# Designing a minibinder against a Halobacteriales acetyltransferase

The target is a GNAT family acetyltransferase from Halobacteriales, possibly just one domain of the full protein. Its binding site comprises a helix rich in alanine and aspartate, the loop that follows it, and neighboring strands and loops bearing several arginines.

Target sequence: MPDRTPADVRVREARPDQHDAVAAVLDAAMLRTDALDDSLDRGDVLVAIAEDRLLGALVLVQEEDAGGEHRHVDAVAVRPNRRGQGIGSALVESALARCGPDERLTAAFDADVRPFYESLGFDIEVRDGRLFGVS

The binder has 74 residues and meets the site with three helices.

Starting binder: PENLSEEEREEYLEVFRERFQERYEQLAEQGDEEQAELVLEDFEELAPLVEAFLNGQPPEGFSSRFMERFLAPP

Predicted complex (target, then binder):
Amino acid sequence: MPDRTPADVRVREARPDQHDAVAAVLDAAMLRTDALDDSLDRGDVLVAIAEDRLLGALVLVQEEDAGGEHRHVDAVAVRPNRRGQGIGSALVESALARCGPDERLTAAFDADVRPFYESLGFDIEVRDGRLFGVS
Amino acid sequence: PENLSEEEREEYLEVFRERFQERYEQLAEQGDEEQAELVLEDFEELAPLVEAFLNGQPPEGFSSRFMERFLAPP
Repeated sequence: MPDRTPADVRVREARPDQHDAVAAVLDAAMLRTDALDDSLDRGDVLVAIAEDRLLGALVLVQEEDAGGEHRHVDAVAVRPNRRGQGIGSALVESALARCGPDERLTAAFDADVRPFYESLGFDIEVRDGRLFGVS
Repeated sequence: PENLSEEEREEYLEVFRERFQERYEQLAEQGDEEQAELVLEDFEELAPLVEAFLNGQPPEGFSSRFMERFLAPP
């Protein structure tokens, strides 16, 4: 079967000096996050890179709920002309791989993105009228 | 977005342009010319889609999420 993610794309942790490049990728997805600086400092931002160009980004934050502390996907963004190539999936899969077996990863999203998270193995919950994925 | 006035559409487009211009300038000042050029490419890709959306003709694949984020008050 063909690889869903282009072979030239790698996912790795963003460096703090990449702040504005990551912010630009988030802008291209019309996303707002106040967490970028703190998450960069913690090593909680992932980037998808091809030939030293940032094509996508995922921002993790730490949250606490009834199950304790866990990681939450605060933003996932892919450049407009690179969407539909599995880059978003690669970013989320890398975030999942960074979680230990006792760690949870959550995401909140609108109904139109629900199939994306389900295909990656998230269980769907409803909290305060919003869709949450739990893995 | 439905029923925006012409003035409201131009205001929103100006904010959209300014945000990408500001990001381009930040990256160019840092010497990250390749990433700065990608900002321009993304703007060129998005601008006609945003214009169509603001004119009541949302392109296929645009969701209400773009509307909420794009029209959210500061």

All structures and outcomes here are computed predictions, with no experimental test behind them. Each mutant is built from and compared with the reference, meaning the best design so far. Replacements are always in the binder.

## Helix 3 and the target's methionine loop

F66M replaces a helix 3 phenylalanine that rests against target Met30. The computed read is a probable gain in affinity, and this mutant becomes the reference. Met66 touches both Met30 and Leu31 of the target, while binder Met67 reaches Met30 and binder Arg69 gains a backbone hydrogen bond to target Arg32. A flexible side chain may let the helix settle more closely along this loop.

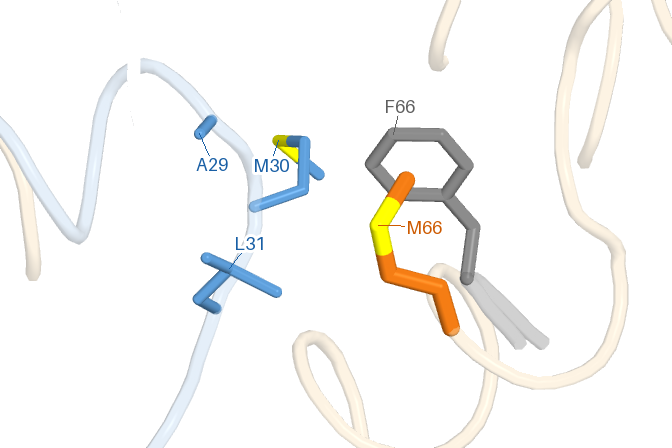
F66M, with the old side chain in gray, the new one in orange, and target Ala29, Met30 and Leu31 in blue. Each close-up shows one of several predicted models, with close polar atoms joined by dashes; the description keeps to bonds found in a majority of the models.

## The target's helix and its flanks

Q35A shortens a helix 2 glutamine that lies against target Leu54 and hydrogen-bonds to its backbone. Introduced into the binder, it gives a predicted affinity that is severely compromised. The complex can no longer be modelled with confidence. Alanine presumably lacks the reach and polar group needed to engage the target's backbone here.

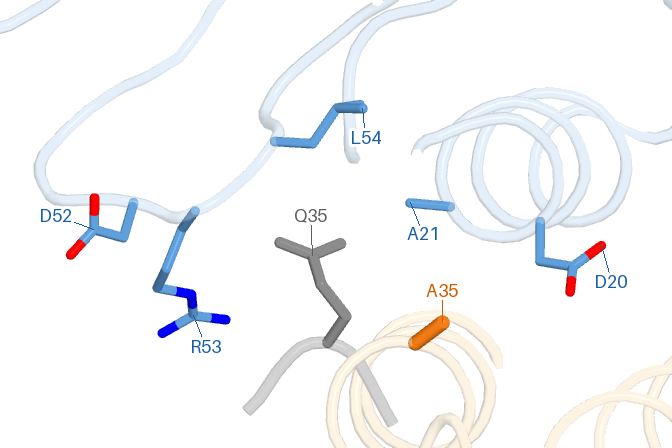
Q35A near target Ala21, Asp52, Arg53 and Leu54.

F20G removes a helix 1 ring that covers target Asp27 and Ala28. Against this target, the mutant is predicted to be a far worse binder than the reference. Gly20 makes no lasting contact and the binder shifts, bringing its Val39 and Phe43 onto the target's helix. Both the lost bulk and glycine's tendency to loosen helices could contribute.

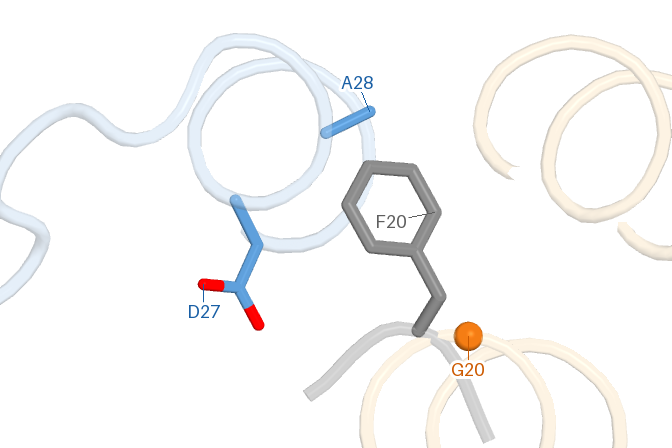
F20G beside target Asp27 and Ala28.

R69E reverses the charge of a helix 3 residue that has a backbone hydrogen bond to target Arg32. The thing to know about R69E is that it is expected to strengthen the interaction, so it joins F66M in the reference. Glu69 keeps the backbone bond, while some contacts elsewhere disappear, including the hydrogen bond from binder Gln35 to target Leu54. The contacts do not explain the gain, though relief of repulsion near Arg32 is plausible.

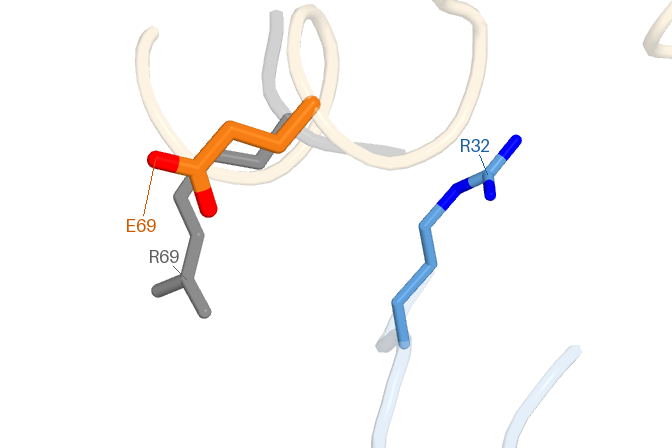
R69E beside target Arg32.

F16W enlarges a helix 1 ring that leans on target Met30. The modelled verdict is a large loss in affinity. Trp16 only grazes Met30, and binder Met66 loses touch with target Leu31. The bigger ring probably fits poorly and disturbs the neighboring packing.

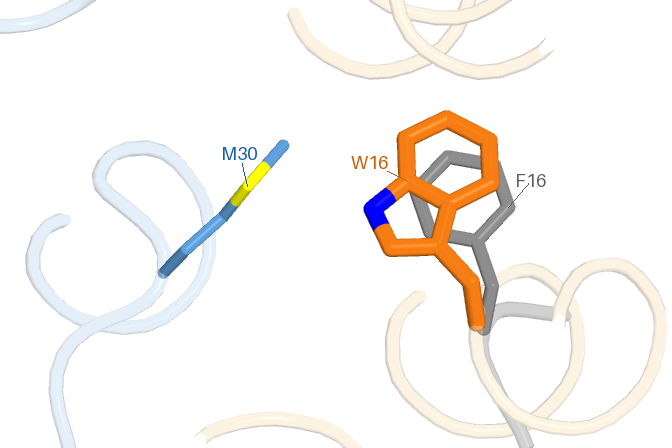
F16W beside target Met30.

The next mutant pairs F20K, at the ring lying on target Asp27, with S63R, at a loop serine that brushes target Asp110. Together they give a sharply reduced predicted affinity. No reliable bound arrangement emerges. Neither replacement is isolated, but the result agrees with F20G in suggesting that position 20 needs its ring, even next to an acidic target residue.

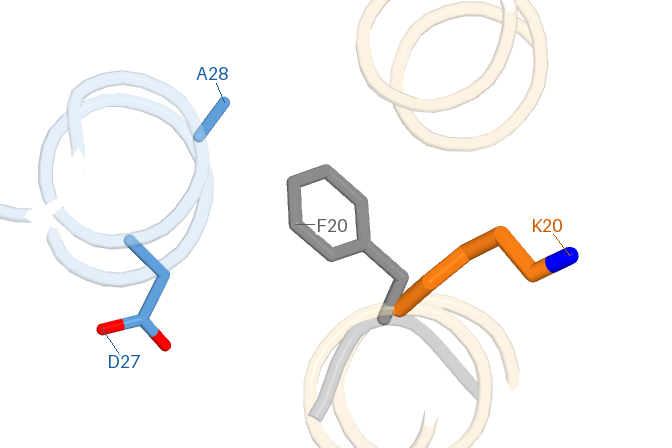
F20K beside target Asp27 and Ala28.

## Helix 2 and the target's arginine and proline patch

L38F puts a ring in place of a leucine that nestles against target Arg53 and Arg79. The mutant is modelled as a much poorer binder than the reference. Its placement on the target is uncertain, so new contacts cannot be read. A rigid ring may be too bulky for the space along the arginine side chains.

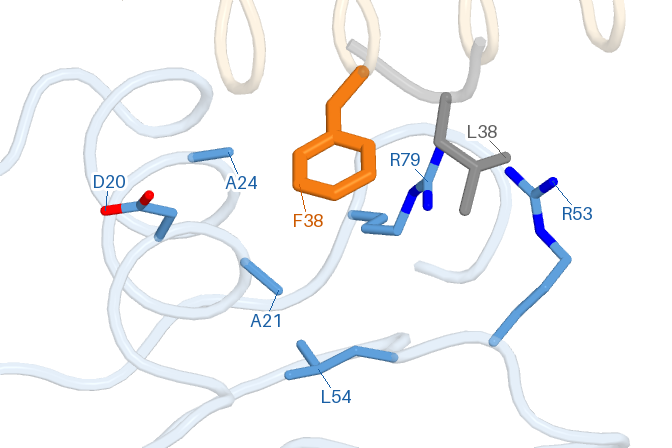
L38F among target Ala21, Ala24, Arg53, Leu54 and Arg79.

E45A and M66H come together. Binder Glu45 touches target Pro80 and Asn81, and binder Met66 touches target Leu31. The pair is predicted to strengthen the interaction, and both enter the reference alongside R69E. Ala45 keeps the Pro80 contact, His66 keeps the Leu31 contact, and binder Phe62 now meets target Arg83, although binder Glu34 sits near the like-charged target Asp52. Alanine may suit both its helix and the nonpolar proline, but the credit cannot be assigned to either replacement.

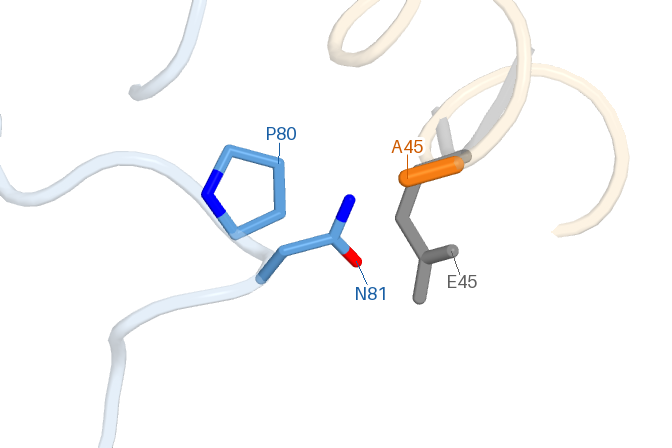
E45A beside target Pro80 and Asn81.

D42W replaces an aspartate that contacts target Ala28 and forms a salt bridge with target Arg79. The computed read is a probable steep drop in affinity. The model finds no convincing way to seat this mutant, likely because tryptophan both removes the charge pair and crowds a closely fitted spot.

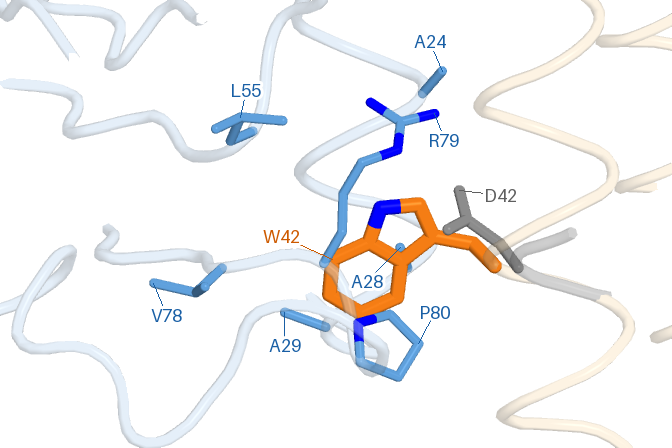
D42W among target Ala24, Ala28, Arg79 and Pro80.

E41H changes the adjacent glutamate, which only skims target Asn81 in the reference. Introduced into the binder, it leaves predicted affinity about the same and is not carried forward. His41 has no persistent partner, and binder Phe16 and Leu46 lose contact with target Met30. Position 41 seems peripheral enough to tolerate losing its charge.

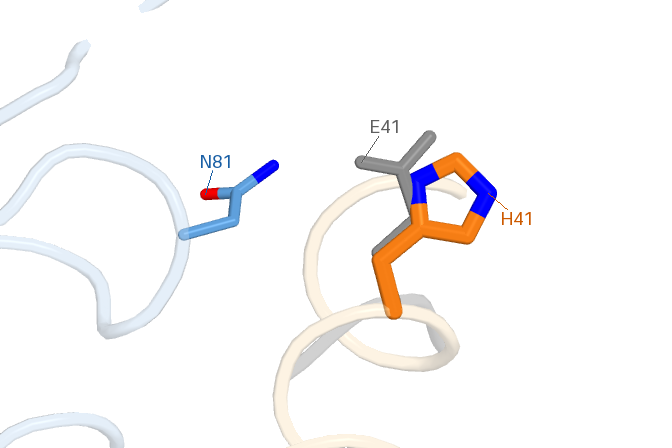
E41H beside target Asn81.

## Helix 1 along the acidic face

R23S shortens an arginine that lies across target Ala23 and Ala24 and forms a salt bridge with target Asp27. The mutant is expected to bind about as well as the reference, which stays unchanged. Ser23 makes only glancing contact with Ala24 and Asp27. The salt bridge apparently adds little, as is common when water competes for the charges.

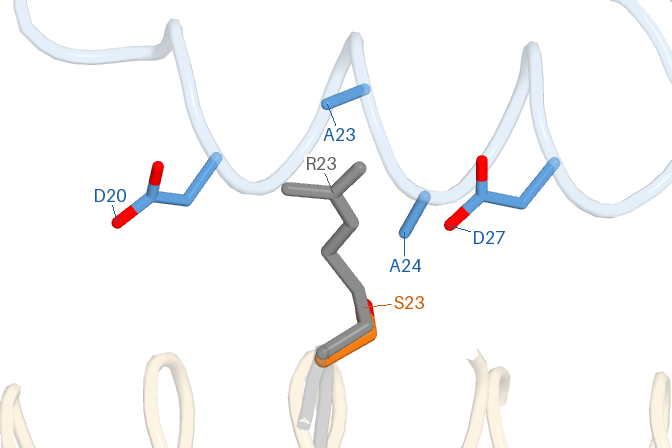
R23S near target Asp20, Ala23, Ala24 and Asp27.

L27R places a charge where leucine sits against target Asp20 and Ala21. The main point is that it greatly weakens the modelled interaction. No dependable picture of the complex results. Although arginine could in principle pair with the aspartate, this spot seems to need compact nonpolar packing.

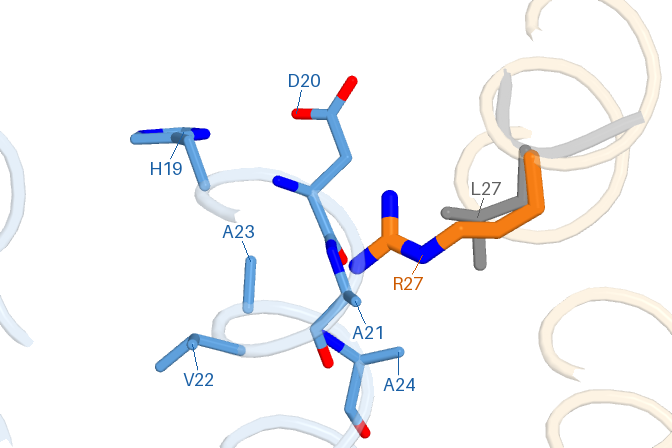
L27R near target Asp20, Ala21 and Ala24.

F16M exchanges the ring on target Met30 for a flexible chain. The prediction is a large loss in affinity. Met16 has no stable hold on the target. Binder Val50 meets Met30 as binder Leu46 leaves it, and the binder's loop loses contacts with target Ala29 and Arg83. Taken with F16W, this suggests that phenylalanine's shape matters beyond simple hydrophobicity.

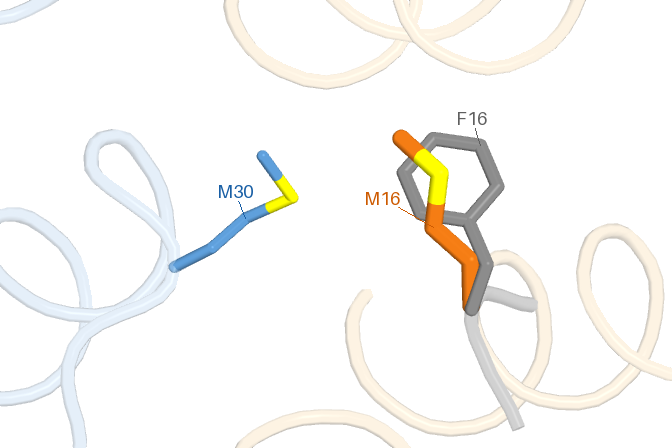
F16M beside target Met30.

L27T and Q35E alter the leucine on target Asp20 and Ala21 and the glutamine that now touches Ala21 and hydrogen-bonds to the backbone of target Asp52. In combination they give a lower predicted affinity. Thr27 falls out of steady contact, Glu35 forms a salt bridge with target Arg79, and binder Glu34 leaves target Arg53. The new charge pair apparently cannot make up for the lost contacts, though the two effects are not separable.

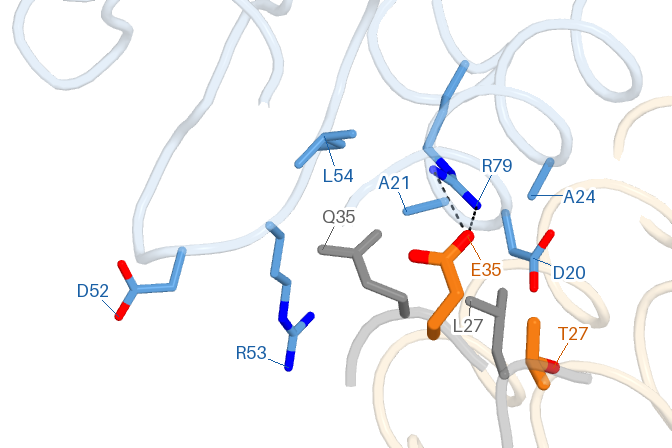
L27T and Q35E near target Asp20, Ala21, Asp52, Arg53 and Arg79.

## The nonpolar cluster around target Met30

L46I reshapes a helix 2 leucine that touches target Ala28, Met30 and Pro80. This mutant is predicted to be a far worse binder than the reference. Ile46 retains Ala28 and Pro80 but misses Met30, as does binder Phe16. Branching nearer the backbone probably spoils the fit. E41H loses the same Met30 contacts without penalty, however, so they are not the whole explanation.

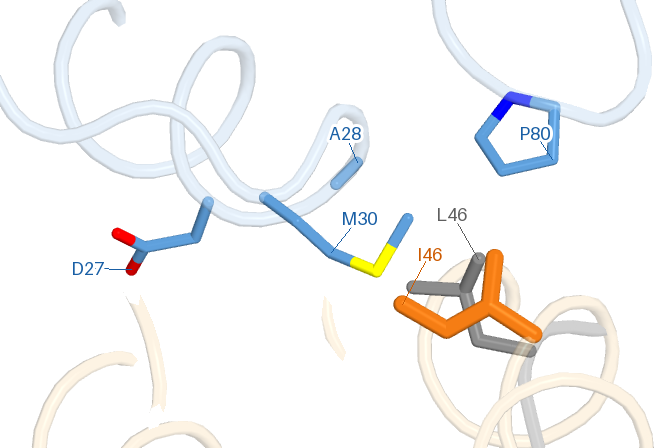
L46I among target Asp27, Ala28, Met30 and Pro80.

L46W enlarges that same leucine, while E69Y replaces a glutamate now in only faint contact with target Arg32. The pair is expected to weaken the interaction severely. Trp46 touches target Met30 and Pro80 and hydrogen-bonds to the backbone of target Ala28. Tyr69 spreads along the target's loop, with hydrogen bonds to target Asp27 and the Leu31 backbone. Meanwhile, binder Phe16 and Phe20 lose their packing on the target. The large rings may displace more useful contacts, though neither can be blamed alone.

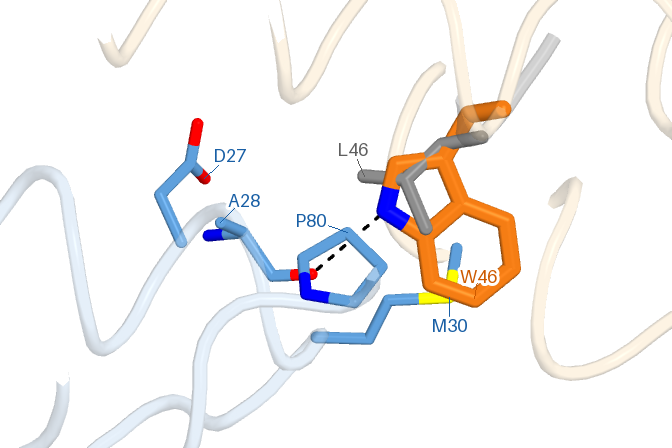
L46W among target Asp27, Ala28, Met30 and Pro80.

F70Y adds a hydroxyl to a helix 3 ring resting on target Asp27 and Met30. The computed read is probably no real difference in affinity, and the reference keeps phenylalanine. Tyr70 preserves that packing, hydrogen-bonds to Asp27 and reaches target Leu31 and Arg32. The new bond may only repay the cost of stripping water from its partners.

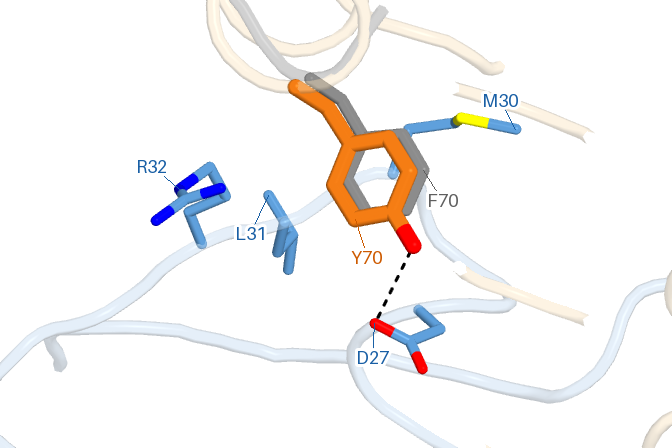
F70Y near target Asp27, Met30, Leu31 and Arg32.

L46A trims the leucine spanning target Ala28, Met30 and Pro80. Introduced into the binder, it gives a modelled affinity that is heavily compromised. Ala46 scarcely reaches Met30, and binder Leu71 leaves that residue as binder Val50 moves in. Alanine likely leaves a gap. With the isoleucine and tryptophan mutants, this points to a space closely matched to leucine.

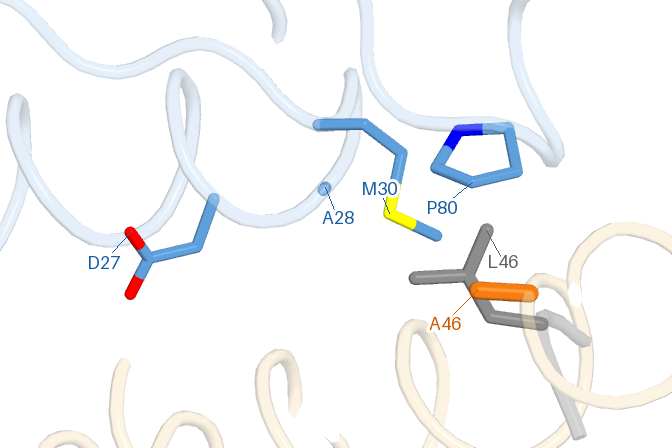
L46A among target Asp27, Ala28, Met30 and Pro80.

F20G is combined with H66L, removing the ring on target Asp27 and replacing the histidine on target Leu31. The mutant is predicted to bind much less well than the reference. Leu66 still touches Leu31, but Gly20 has no steady partner, and binder Gln35 moves from target Ala21 toward the backbone of target Leu54. F20G alone carries a large penalty in an earlier reference and could account for this one, so the effect of H66L remains unknown.

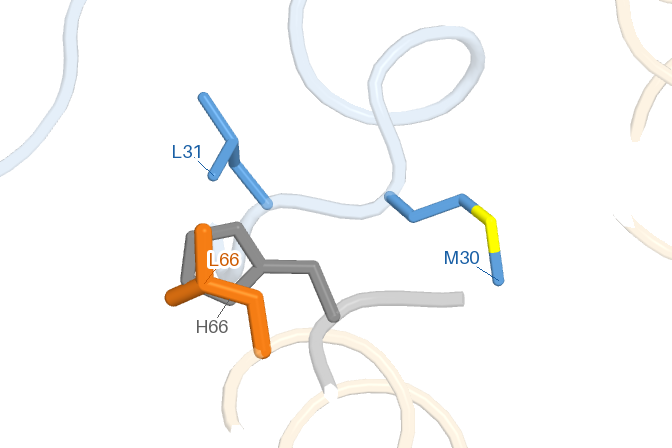
H66L beside target Met30 and Leu31.

## The whole interface

The best design overall carries E45A, F66H and R69E, with position 66 reached by way of methionine. It is predicted to bind far better than the starting design, and its interface is modelled with confidence.

Final binder: PENLSEEEREEYLEVFRERFQERYEQLAEQGDEEQAELVLEDFEALAPLVEAFLNGQPPEGFSSRHMEEFLAPP

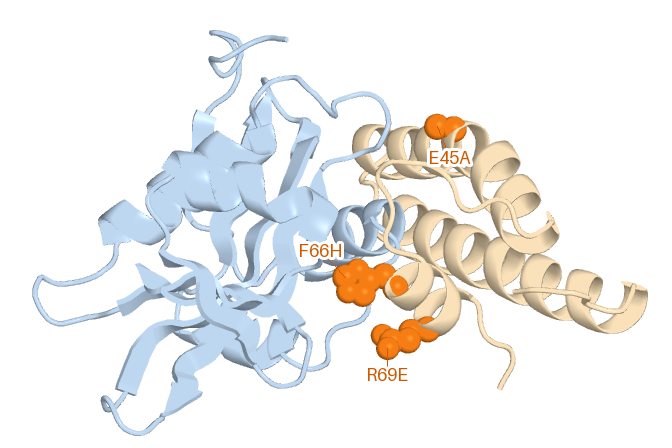
The final complex, with the target in pale blue, the binder in pale orange, and side chains that differ from the start as orange spheres.

The predictions favor closely fitted nonpolar side chains over the target's helix and the loop after it. On binder helix 1, that means Phe16 on target Met30, Phe20 on target Asp27, and Leu27 on target Asp20 and Ala21. On helix 2, it means Leu38 against target Arg53 and Arg79, and Leu46 among target Ala28, Met30 and Pro80. Binder Phe62, Met67, Phe70 and Leu71 complete the cluster around Met30, though of these only position 70 is varied, and it also accepts tyrosine.

The favored polar residues are a glutamine at binder position 35, long enough to reach the target's backbone, and a small acid at position 42, paired with target Arg79. Glutamate is preferred to arginine at position 69, near target Arg32, and Ala45 and His66 are supported as a pair. Binder positions 23 and 41 appear more forgiving.

The predictions argue against shrinking, enlarging or rebranching the central leucines and the helix 1 phenylalanines, and against giving positions 20 and 27 a positive charge merely because an aspartate is near. Added hydrogen bonds and salt bridges do not reliably raise predicted affinity at this site, so avoid trading well-fitted packing for them.